# Mutating a minibinder against a phage tail assembly chaperone

The target is the phage tail assembly chaperone protein, TAC, from Clostridium gasigenes.

Target sequence: MKYTEFKVGEKEYKLKLGAAETISVEKKLGANLLNMFIKAGKDELPKLGDILIVLHGAMQKYTHGTTLANVYDLYDEYIDNDGSYMDLISVLTEVLQDSGFFKKVEEAPQEIEAVDVEVREV

Starting binder: HLPPGVKYEVTIIFDGNSFVAKFFDKNGNEVDEPTEDQIELFLRALLLLREILKLPPEERKPKPKRVPLKEGTRRVRIIFSDGVVRTFVYPPR

The two are predicted to dock like this:
Amino acid sequence: MKYTEFKVGEKEYKLKLGAAETISVEKKLGANLLNMFIKAGKDELPKLGDILIVLHGAMQKYTHGTTLANVYDLYDEYIDNDGSYMDLISVLTEVLQDSGFFKKVEEAPQEIEAVDVEVREV
Amino acid sequence: HLPPGVKYEVTIIFDGNSFVAKFFDKNGNEVDEPTEDQIELFLRALLLLREILKLPPEERKPKPKRVPLKEGTRRVRIIFSDGVVRTFVYPPR
């Protein structure tokens, strides 16, 4: 069974979204899980409240009984231990991939030179 | 504006704590309403950034290669606060 590790200081949590957890999260959000990420393309970061609803849902399979209030405190602890909002988004993106929300790409990306100037024609 | 063959680009500007994501079409124009394909590329770019950040800082330097760009190539740029720019391409779908 695949899960994503989530570290907060010395603590480690296992995250996974199964069908039951996904349904519960989408009810609380009132929307599809991917809608949370669409806003990033408009320079609007996902609301922290929505991100933490997803984290709460992702914790339920392995950390049963955790409340949303507990997750708020956990986020504050995460930030205090060198965590960041962006890191959490990346962690949850991995959870979504491992839960089957989009395919894991078989081909790796290739790194290329950043400079476009040399590709000029006369 | 974008190299021939590149269908679109996602640029992530990362300052160590947060990021700004910008989306560009093949003409280099910024897009206000990214498509689902562009959002998927953005999510893949975040996973790539996460993998880079797992490495020790001395191992995060660019390792670029010259690669022919196929038509429909999808491009990701990640701009770090120290001025390093890392550029990656995914093949056409």

Every structure and binding outcome here is a computer prediction, not a measurement.

## The binder's strands

Problem: Binder Arg86 forms a salt bridge with target Glu111, and binder Pro91 rests on target Glu107. What does R86H/P91K do?

Solution: The calculation has no preference, so the starting design remains the reference, the best design so far. His86 hydrogen-bonds to Glu111 and Lys91 pairs with Glu107, so one salt bridge may simply replace another.

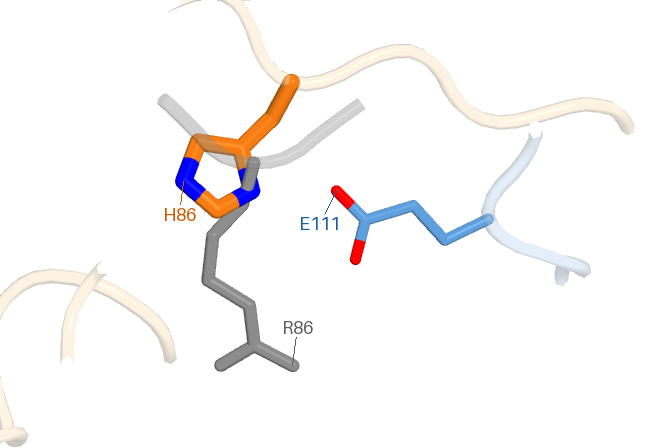
R86H beside target Glu111, with the old side chain in gray, the new one in orange and target residues in blue. Here and below, any dashes link polar atoms that lie close in one sampled model; a bond that most other predictions lack is treated as absent in the text.

Problem: Binder Phe19 lies against target Leu45, Met86 and Ile89. Does adding a hydroxyl, F19Y, matter?

Solution: The prediction is about level, and the reference stays. Tyr19 keeps Leu45 and Met86 and trades Ile89 for target Ala40, apparently an even exchange.

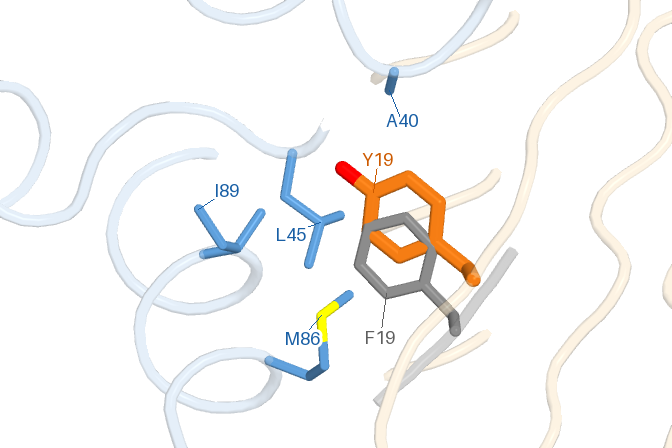
F19Y with target Ala40, Leu45, Met86 and Ile89.

Problem: What if F19M puts a flexible chain on that same hydrophobic patch?

Solution: Again the calculation is indifferent, and Phe19 stays. Met19 reaches target Leu45 and Met86 but not Ile89, suggesting that an aromatic ring is optional in this setting.

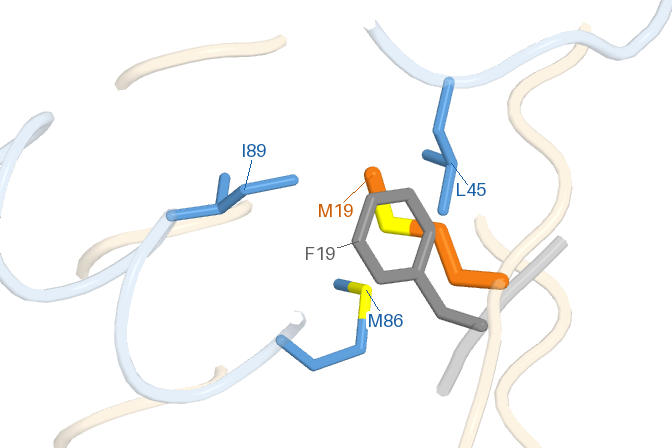
F19M with target Leu45, Met86 and Ile89.

## The binder's helix and its surroundings

Problem: Binder Glu40 has no steady partner, while binder Arg44 touches target Val105 and hydrogen-bonds to the backbone of target Lys103. How does E40Y/R44H fare?

Solution: The pair is favored by the calculation and becomes the reference. Tyr40 meets target Leu34 and Phe102, while His44 keeps the old contacts and adds Phe102 and Lys104. Covering Phe102 with rings probably helps, though neither mutation is tested alone.

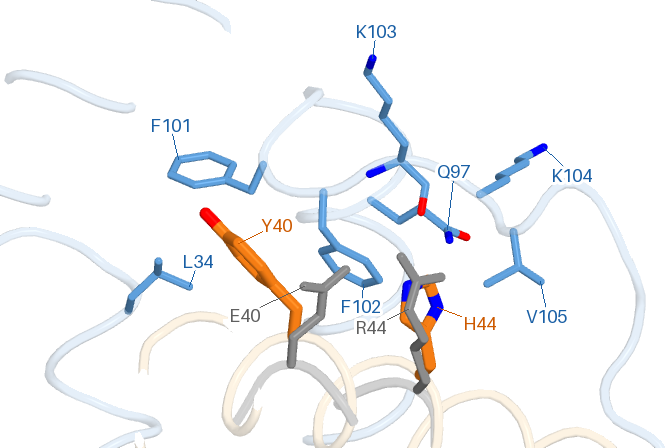
E40Y/R44H with target Leu34, Phe102, Lys103, Lys104 and Val105.

Problem: Binder Glu33 pairs with target Lys42, and binder Leu47 sits against target Thr93, Glu94, Gln97 and Phe102. What follows from E33D/L47F?

Solution: The calculation disfavors it, and it is dropped. No reliable bound structure emerges, so the cause is a guess: phenylalanine may crowd the site, or the shorter aspartate may miss Lys42.

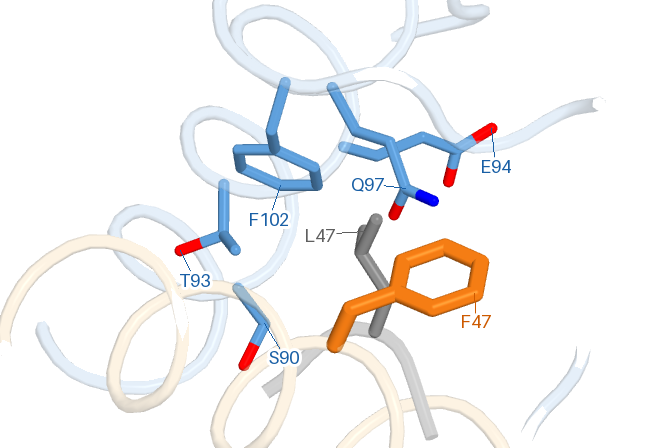
L47F with target Thr93, Glu94, Gln97 and Phe102.

Problem: Binder Val85 only grazes target Ala114. Does the extra carbon of V85I count?

Solution: This step is neutral in the calculation and is not kept. Ile85 does settle onto Ala114, but contacts with target Asp43 and Leu34 disappear elsewhere, perhaps offsetting it.

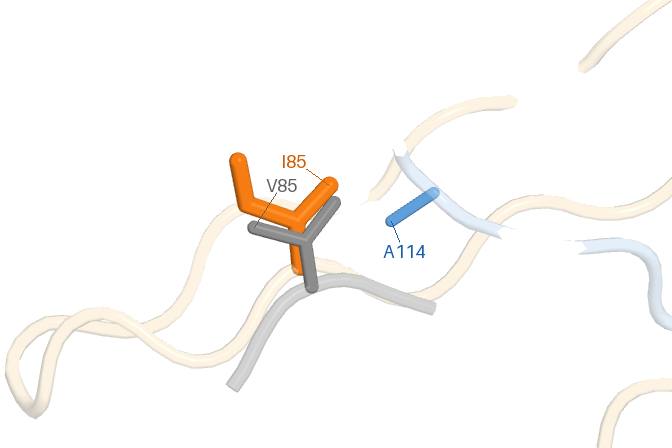
V85I beside target Ala114.

Problem: Binder Phe19 touches target Leu45 and Met86, and binder His44 lies along the target from Phe102 to Val105. What about F19L/H44Y?

Solution: Predicted binding hardly moves, and the reference holds. Leu19 keeps only Met86. Tyr44 loses Lys104 but retains Phe102, Val105 and the bond to the Lys103 backbone, so either ring seems to serve.

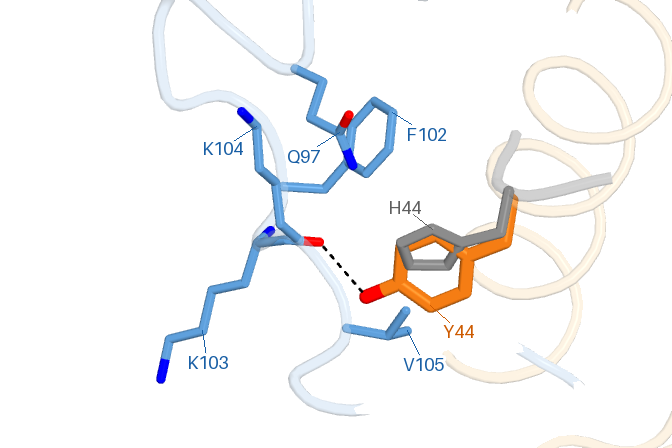
H44Y with target Phe102, Lys103, Lys104 and Val105.

## The target's Ile38 to Pro46 loop and nearby helices

Problem: Binder Val20 touches target Asp43, and binder Glu30 puts a like charge near that same aspartate. How does V20A/E30V compare?

Solution: It is neither favored nor disfavored, so nothing is carried forward. Val30 removes the charge, Ala20 only brushes the loop, and binder Ala21 gains a backbone hydrogen bond to target Ala40. Less repulsion may balance less packing.

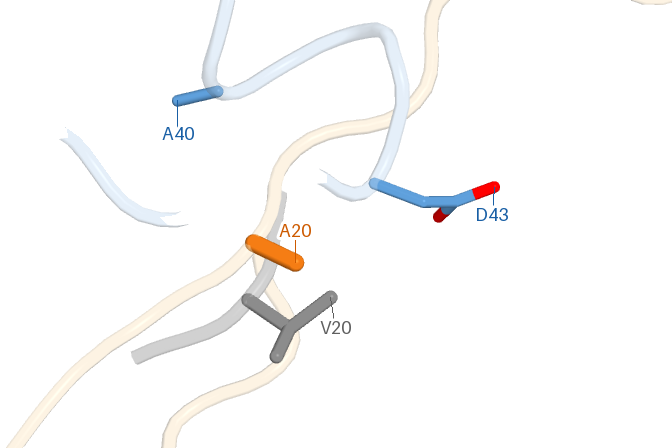
V20A with target Ala40 and Asp43.

Problem: Binder Phe19 covers target Leu45 and Met86, while binder Lys63 bonds to target Glu111 through the backbone. What does F19L/K63H change?

Solution: The calculation sees little difference, and the reference stands. Leu19 keeps both partners and His63 keeps the hydrogen bond, as expected if that bond needs no particular side chain.

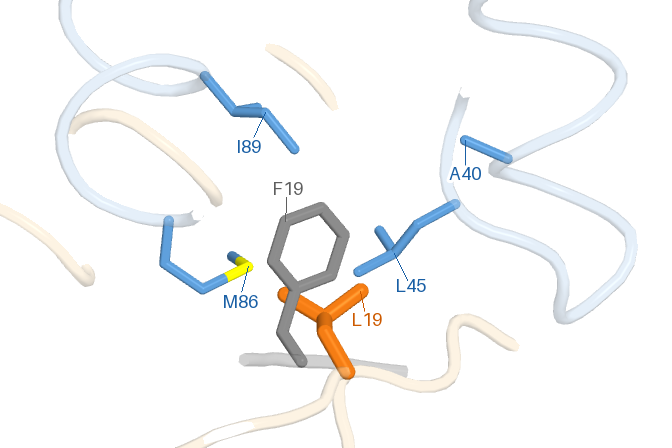
F19L with target Leu45, Met86 and Ile89.

Problem: The ring of binder Phe23 lies on target Gly41. What happens when F23A removes it?

Solution: The mutation is disfavored by the calculation and discarded. Ala23 finds no steady partner, and binder His44 slips off target Lys104. With the loop in this position, the ring probably supplies useful packing.

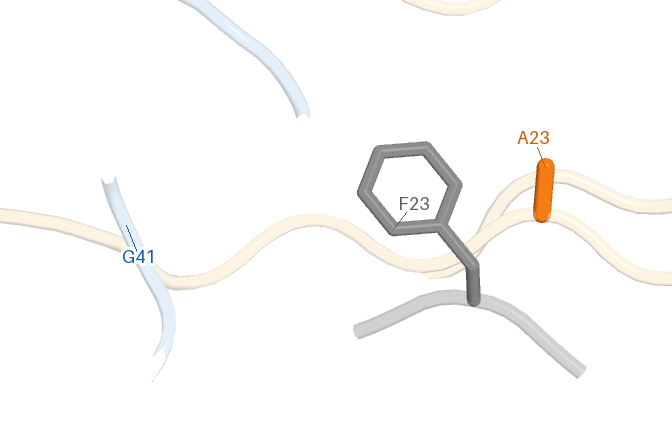
F23A beside target Gly41.

Problem: Binder Arg50 touches target Ser90 and Val91 and forms a salt bridge with Glu94, while binder Arg66 skims target Glu113. What is the effect of R50Y/R66N?

Solution: The calculation calls it even, leaving the reference in place. Tyr50 lies on target Met86, Ile89 and Ser90, and Asn66 has no steady contact. Packing seems able to stand in for the salt bridge.

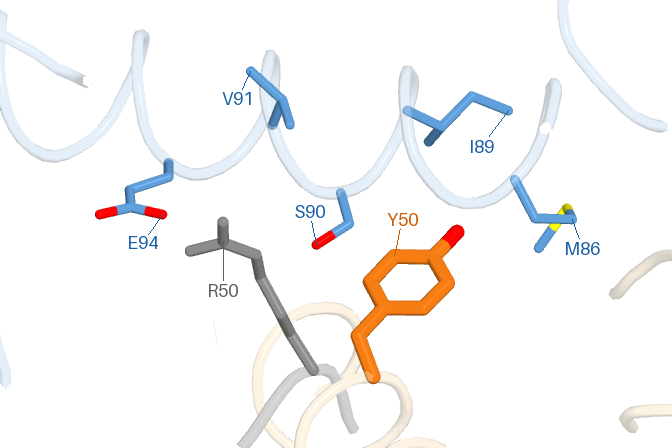
R50Y with target Met86, Ile89, Ser90, Val91 and Glu94.

Problem: Binder Pro3 grazes target Val117, binder Phe19 covers target Leu45 and Met86, and binder Phe42 presses on target Phe37 and Ala40. How does P3I/F19Y/F42G fare?

Solution: Favored by the calculation, this trio becomes the reference. Tyr19 hydrogen-bonds to the backbone of target Phe37 and adds Ile89, while Ile3 and Gly42 make only glancing contact. Binder Ala21 gains a backbone bond to target Gly41, and binder Phe23 and Pro34 meet Ala40. F19Y alone was neutral, so removing Phe42's bulk may let the loop settle where the hydroxyl can reach it.

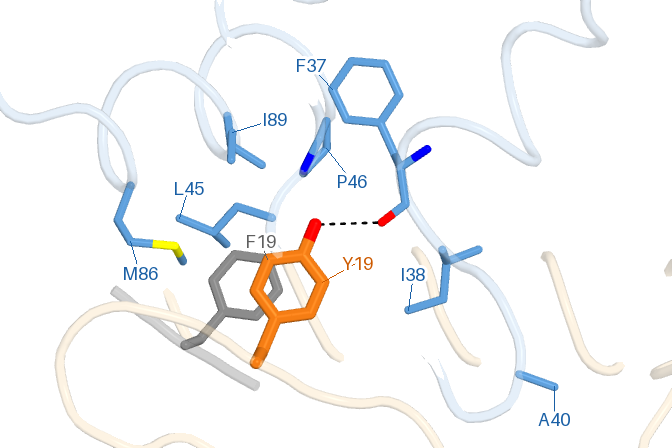
F19Y with target Phe37, Leu45, Met86 and Ile89.

Problem: Binder Asn17 brushes target Leu45 and Met86, and binder Tyr19 combines packing with its bond to target Phe37. What does N17Y/Y19I do?

Solution: The calculation strongly disfavors it, so the reference stays. Ile19 loses the hydrogen bond and target Ile89, Tyr17 hardly reaches Leu45, and binder Phe14 leaves Met86. Position 19 may have become choosier since the loop contacts shifted, although Tyr17 could share the blame.

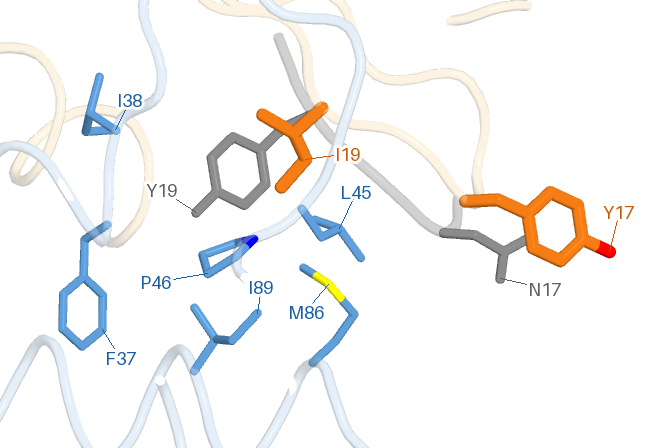
N17Y/Y19I with target Phe37, Leu45, Met86 and Ile89.

Problem: Binder Val20 lies along target Gly41, Lys42 and Asp43, and binder Arg50 touches target Ser90 and pairs with Glu94. Where does V20I/R50H lead?

Solution: It leads to a new reference, favored by the calculation. His50 gives up the salt bridge and sits on target Met86 and Ser90, while Ile20 only skims Gly41 and Asp43. A compact ring may suit that helix face, but the contacts do not clearly explain the gain.

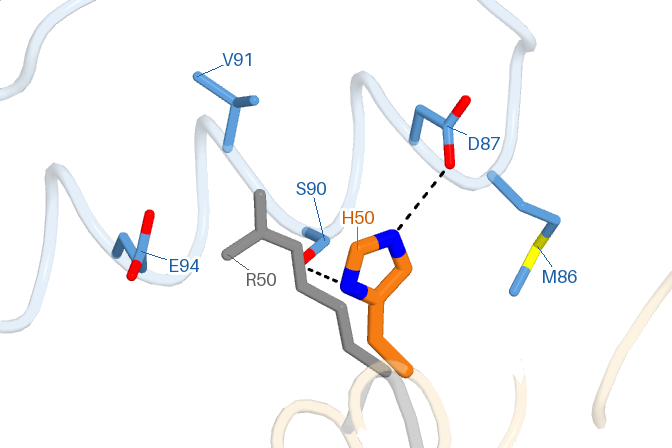
R50H with target Met86, Ser90 and Glu94.

Problem: Binder Phe23 now touches target Ile38, Lys39 and Ala40. What does F23A do in these surroundings?

Solution: This time the calculation favors it, and it joins the reference. Ala23 just grazes Ala40, but binder Ser18 gains target Tyr85, Ile20 gains Leu45, and Lys22 forms a salt bridge with Asp43. The ring that once seemed useful may have been holding the repositioned loop away from the strand.

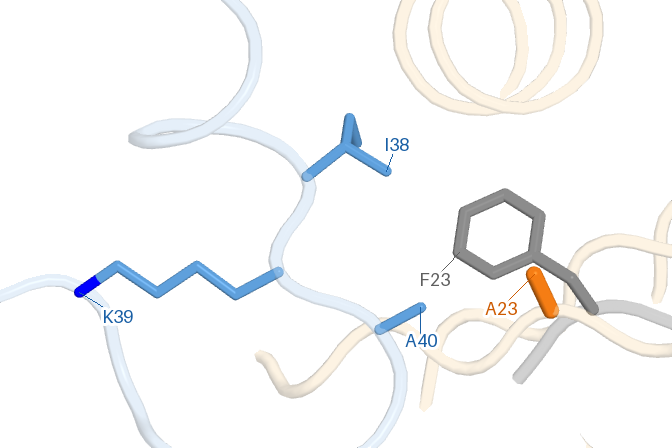
F23A with target Ile38, Lys39 and Ala40.

## The central contacts and the binder's loops

Problem: Binder Tyr19 bonds to the target's Phe37 backbone and touches Pro46, Met86 and Ile89. Binder His50 hydrogen-bonds to target Ser90, and binder Phe88 rests on target Glu111. What comes of Y19L/H50R/F88Y?

Solution: The combination is heavily disfavored and set aside, with no dependable model of the complex. Leucine was tolerated earlier but cannot make tyrosine's hydrogen bond. That is a plausible cause, though three simultaneous mutations leave it unproven.

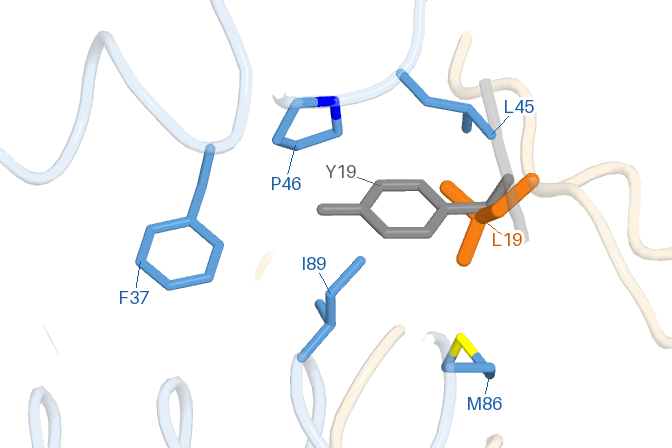
Y19L with target Phe37, Pro46, Met86 and Ile89.

Problem: Binder Leu46 touches target Ile38, binder Lys63 has its backbone bond to target Glu111, and binder Arg66 has no steady partner. How does L46F/K63E/R66W compare?

Solution: Strongly disfavored by the calculation, it is not kept, and its placement on the target is uncertain. Phe46 might overfill its space, or losing two positive charges and adding a negative one might repel the target's acidic tail.

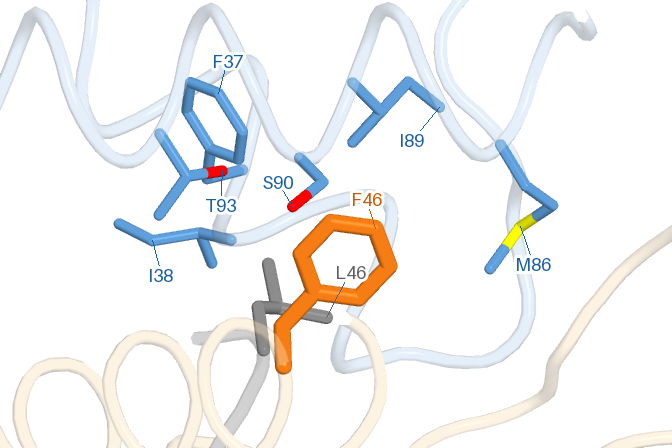
L46F with target Phe37, Ile38, Met86 and Ile89.

Problem: Binder Pro34 sits against target Ala40. What happens with the long, charged side chain of P34R?

Solution: The calculation disfavors it by a wide margin, so proline stays. Arg34 hydrogen-bonds to the backbone of target Ile38 and Lys39, yet binder Lys22 loses its salt bridge and binder Ile39 leaves Ile38. The new bonds probably come at the cost of the loop's wider fit and proline's rigidity.

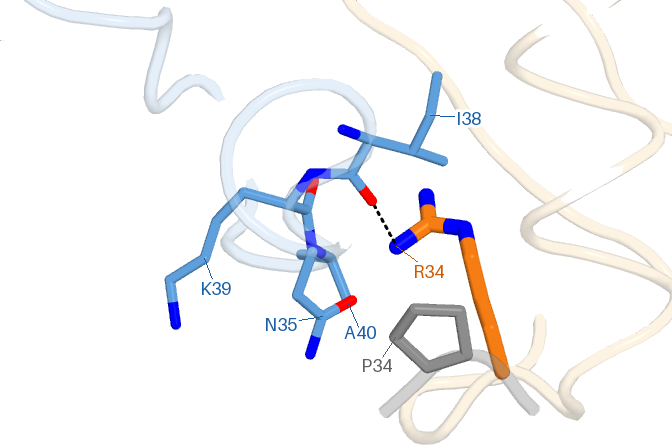
P34R with target Ile38, Lys39 and Ala40.

Problem: Binder Tyr8 has no steady target contact, and binder Asp32 brushes target Ala40 and Gly41. What does Y8F/D32M bring?

Solution: The pair is favored by the calculation and is kept. Phe8 still has no partner, while Met32 lies on Gly41. An uncharged chain plausibly suits the exposed glycine better, though Phe8 could help indirectly.

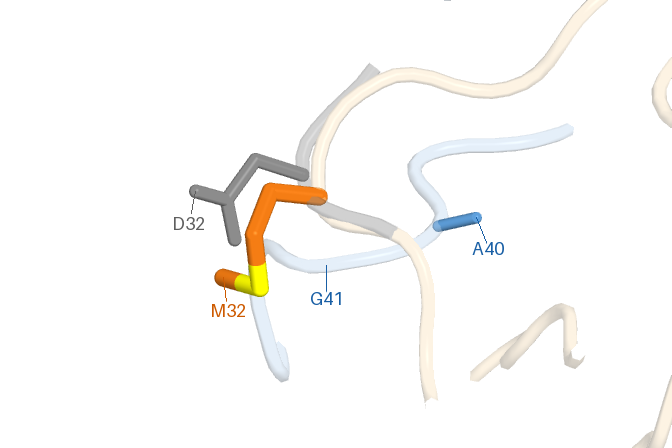
D32M with target Ala40 and Gly41.

## What this target wants

That last reference is the best design overall, strongly favored over the start and with a confidently predicted interface.

Final binder: HLIPGVKFEVTIIFDGNSYIAKAFDKNGNEVMEPTEDQIYLGLHALLLLHEILKLPPEERKPKPKRVPLKEGTRRVRIIFSDGVVRTFVYPPR

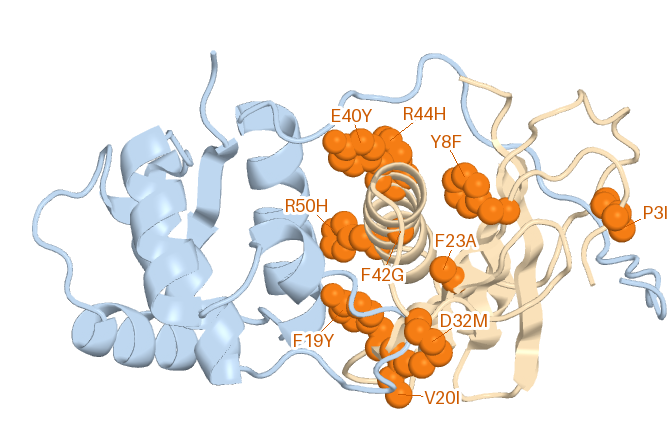
The final complex, with the target in pale blue, the binder in pale orange and side chains that differ from the start as orange spheres.

The predictions favor a hydrophobic helix face, with binder Ile39, Leu43, Leu46 and Leu47 covering target Leu34, Phe37, Ile38, Thr93 and Phe102. They also favor rings at binder positions 40 and 44 around Phe102, and accept histidine at 50 against target Ser90.

At the target's loop, the favored arrangement is a combination. Binder Tyr19 bonds to the Phe37 backbone while covering Met86 and Ile89, positions 23 and 42 are small, and Pro34 and Met32 lie on target Ala40 and Gly41. Trimming position 23 pays off only after the loop contacts have shifted.

The target's tail is held in the model by backbone bonds from binder Lys65, Thr87 and Val89, with arginines at 75, 77 and 86 facing target Asp116 and Glu111.

The predictions argue against arginine at binder position 34. With less certainty, since other mutations came along, they also discourage phenylalanine at 46 or 47, replacing Tyr19 once its hydrogen bond has formed, and adding negative charge beside the acidic tail.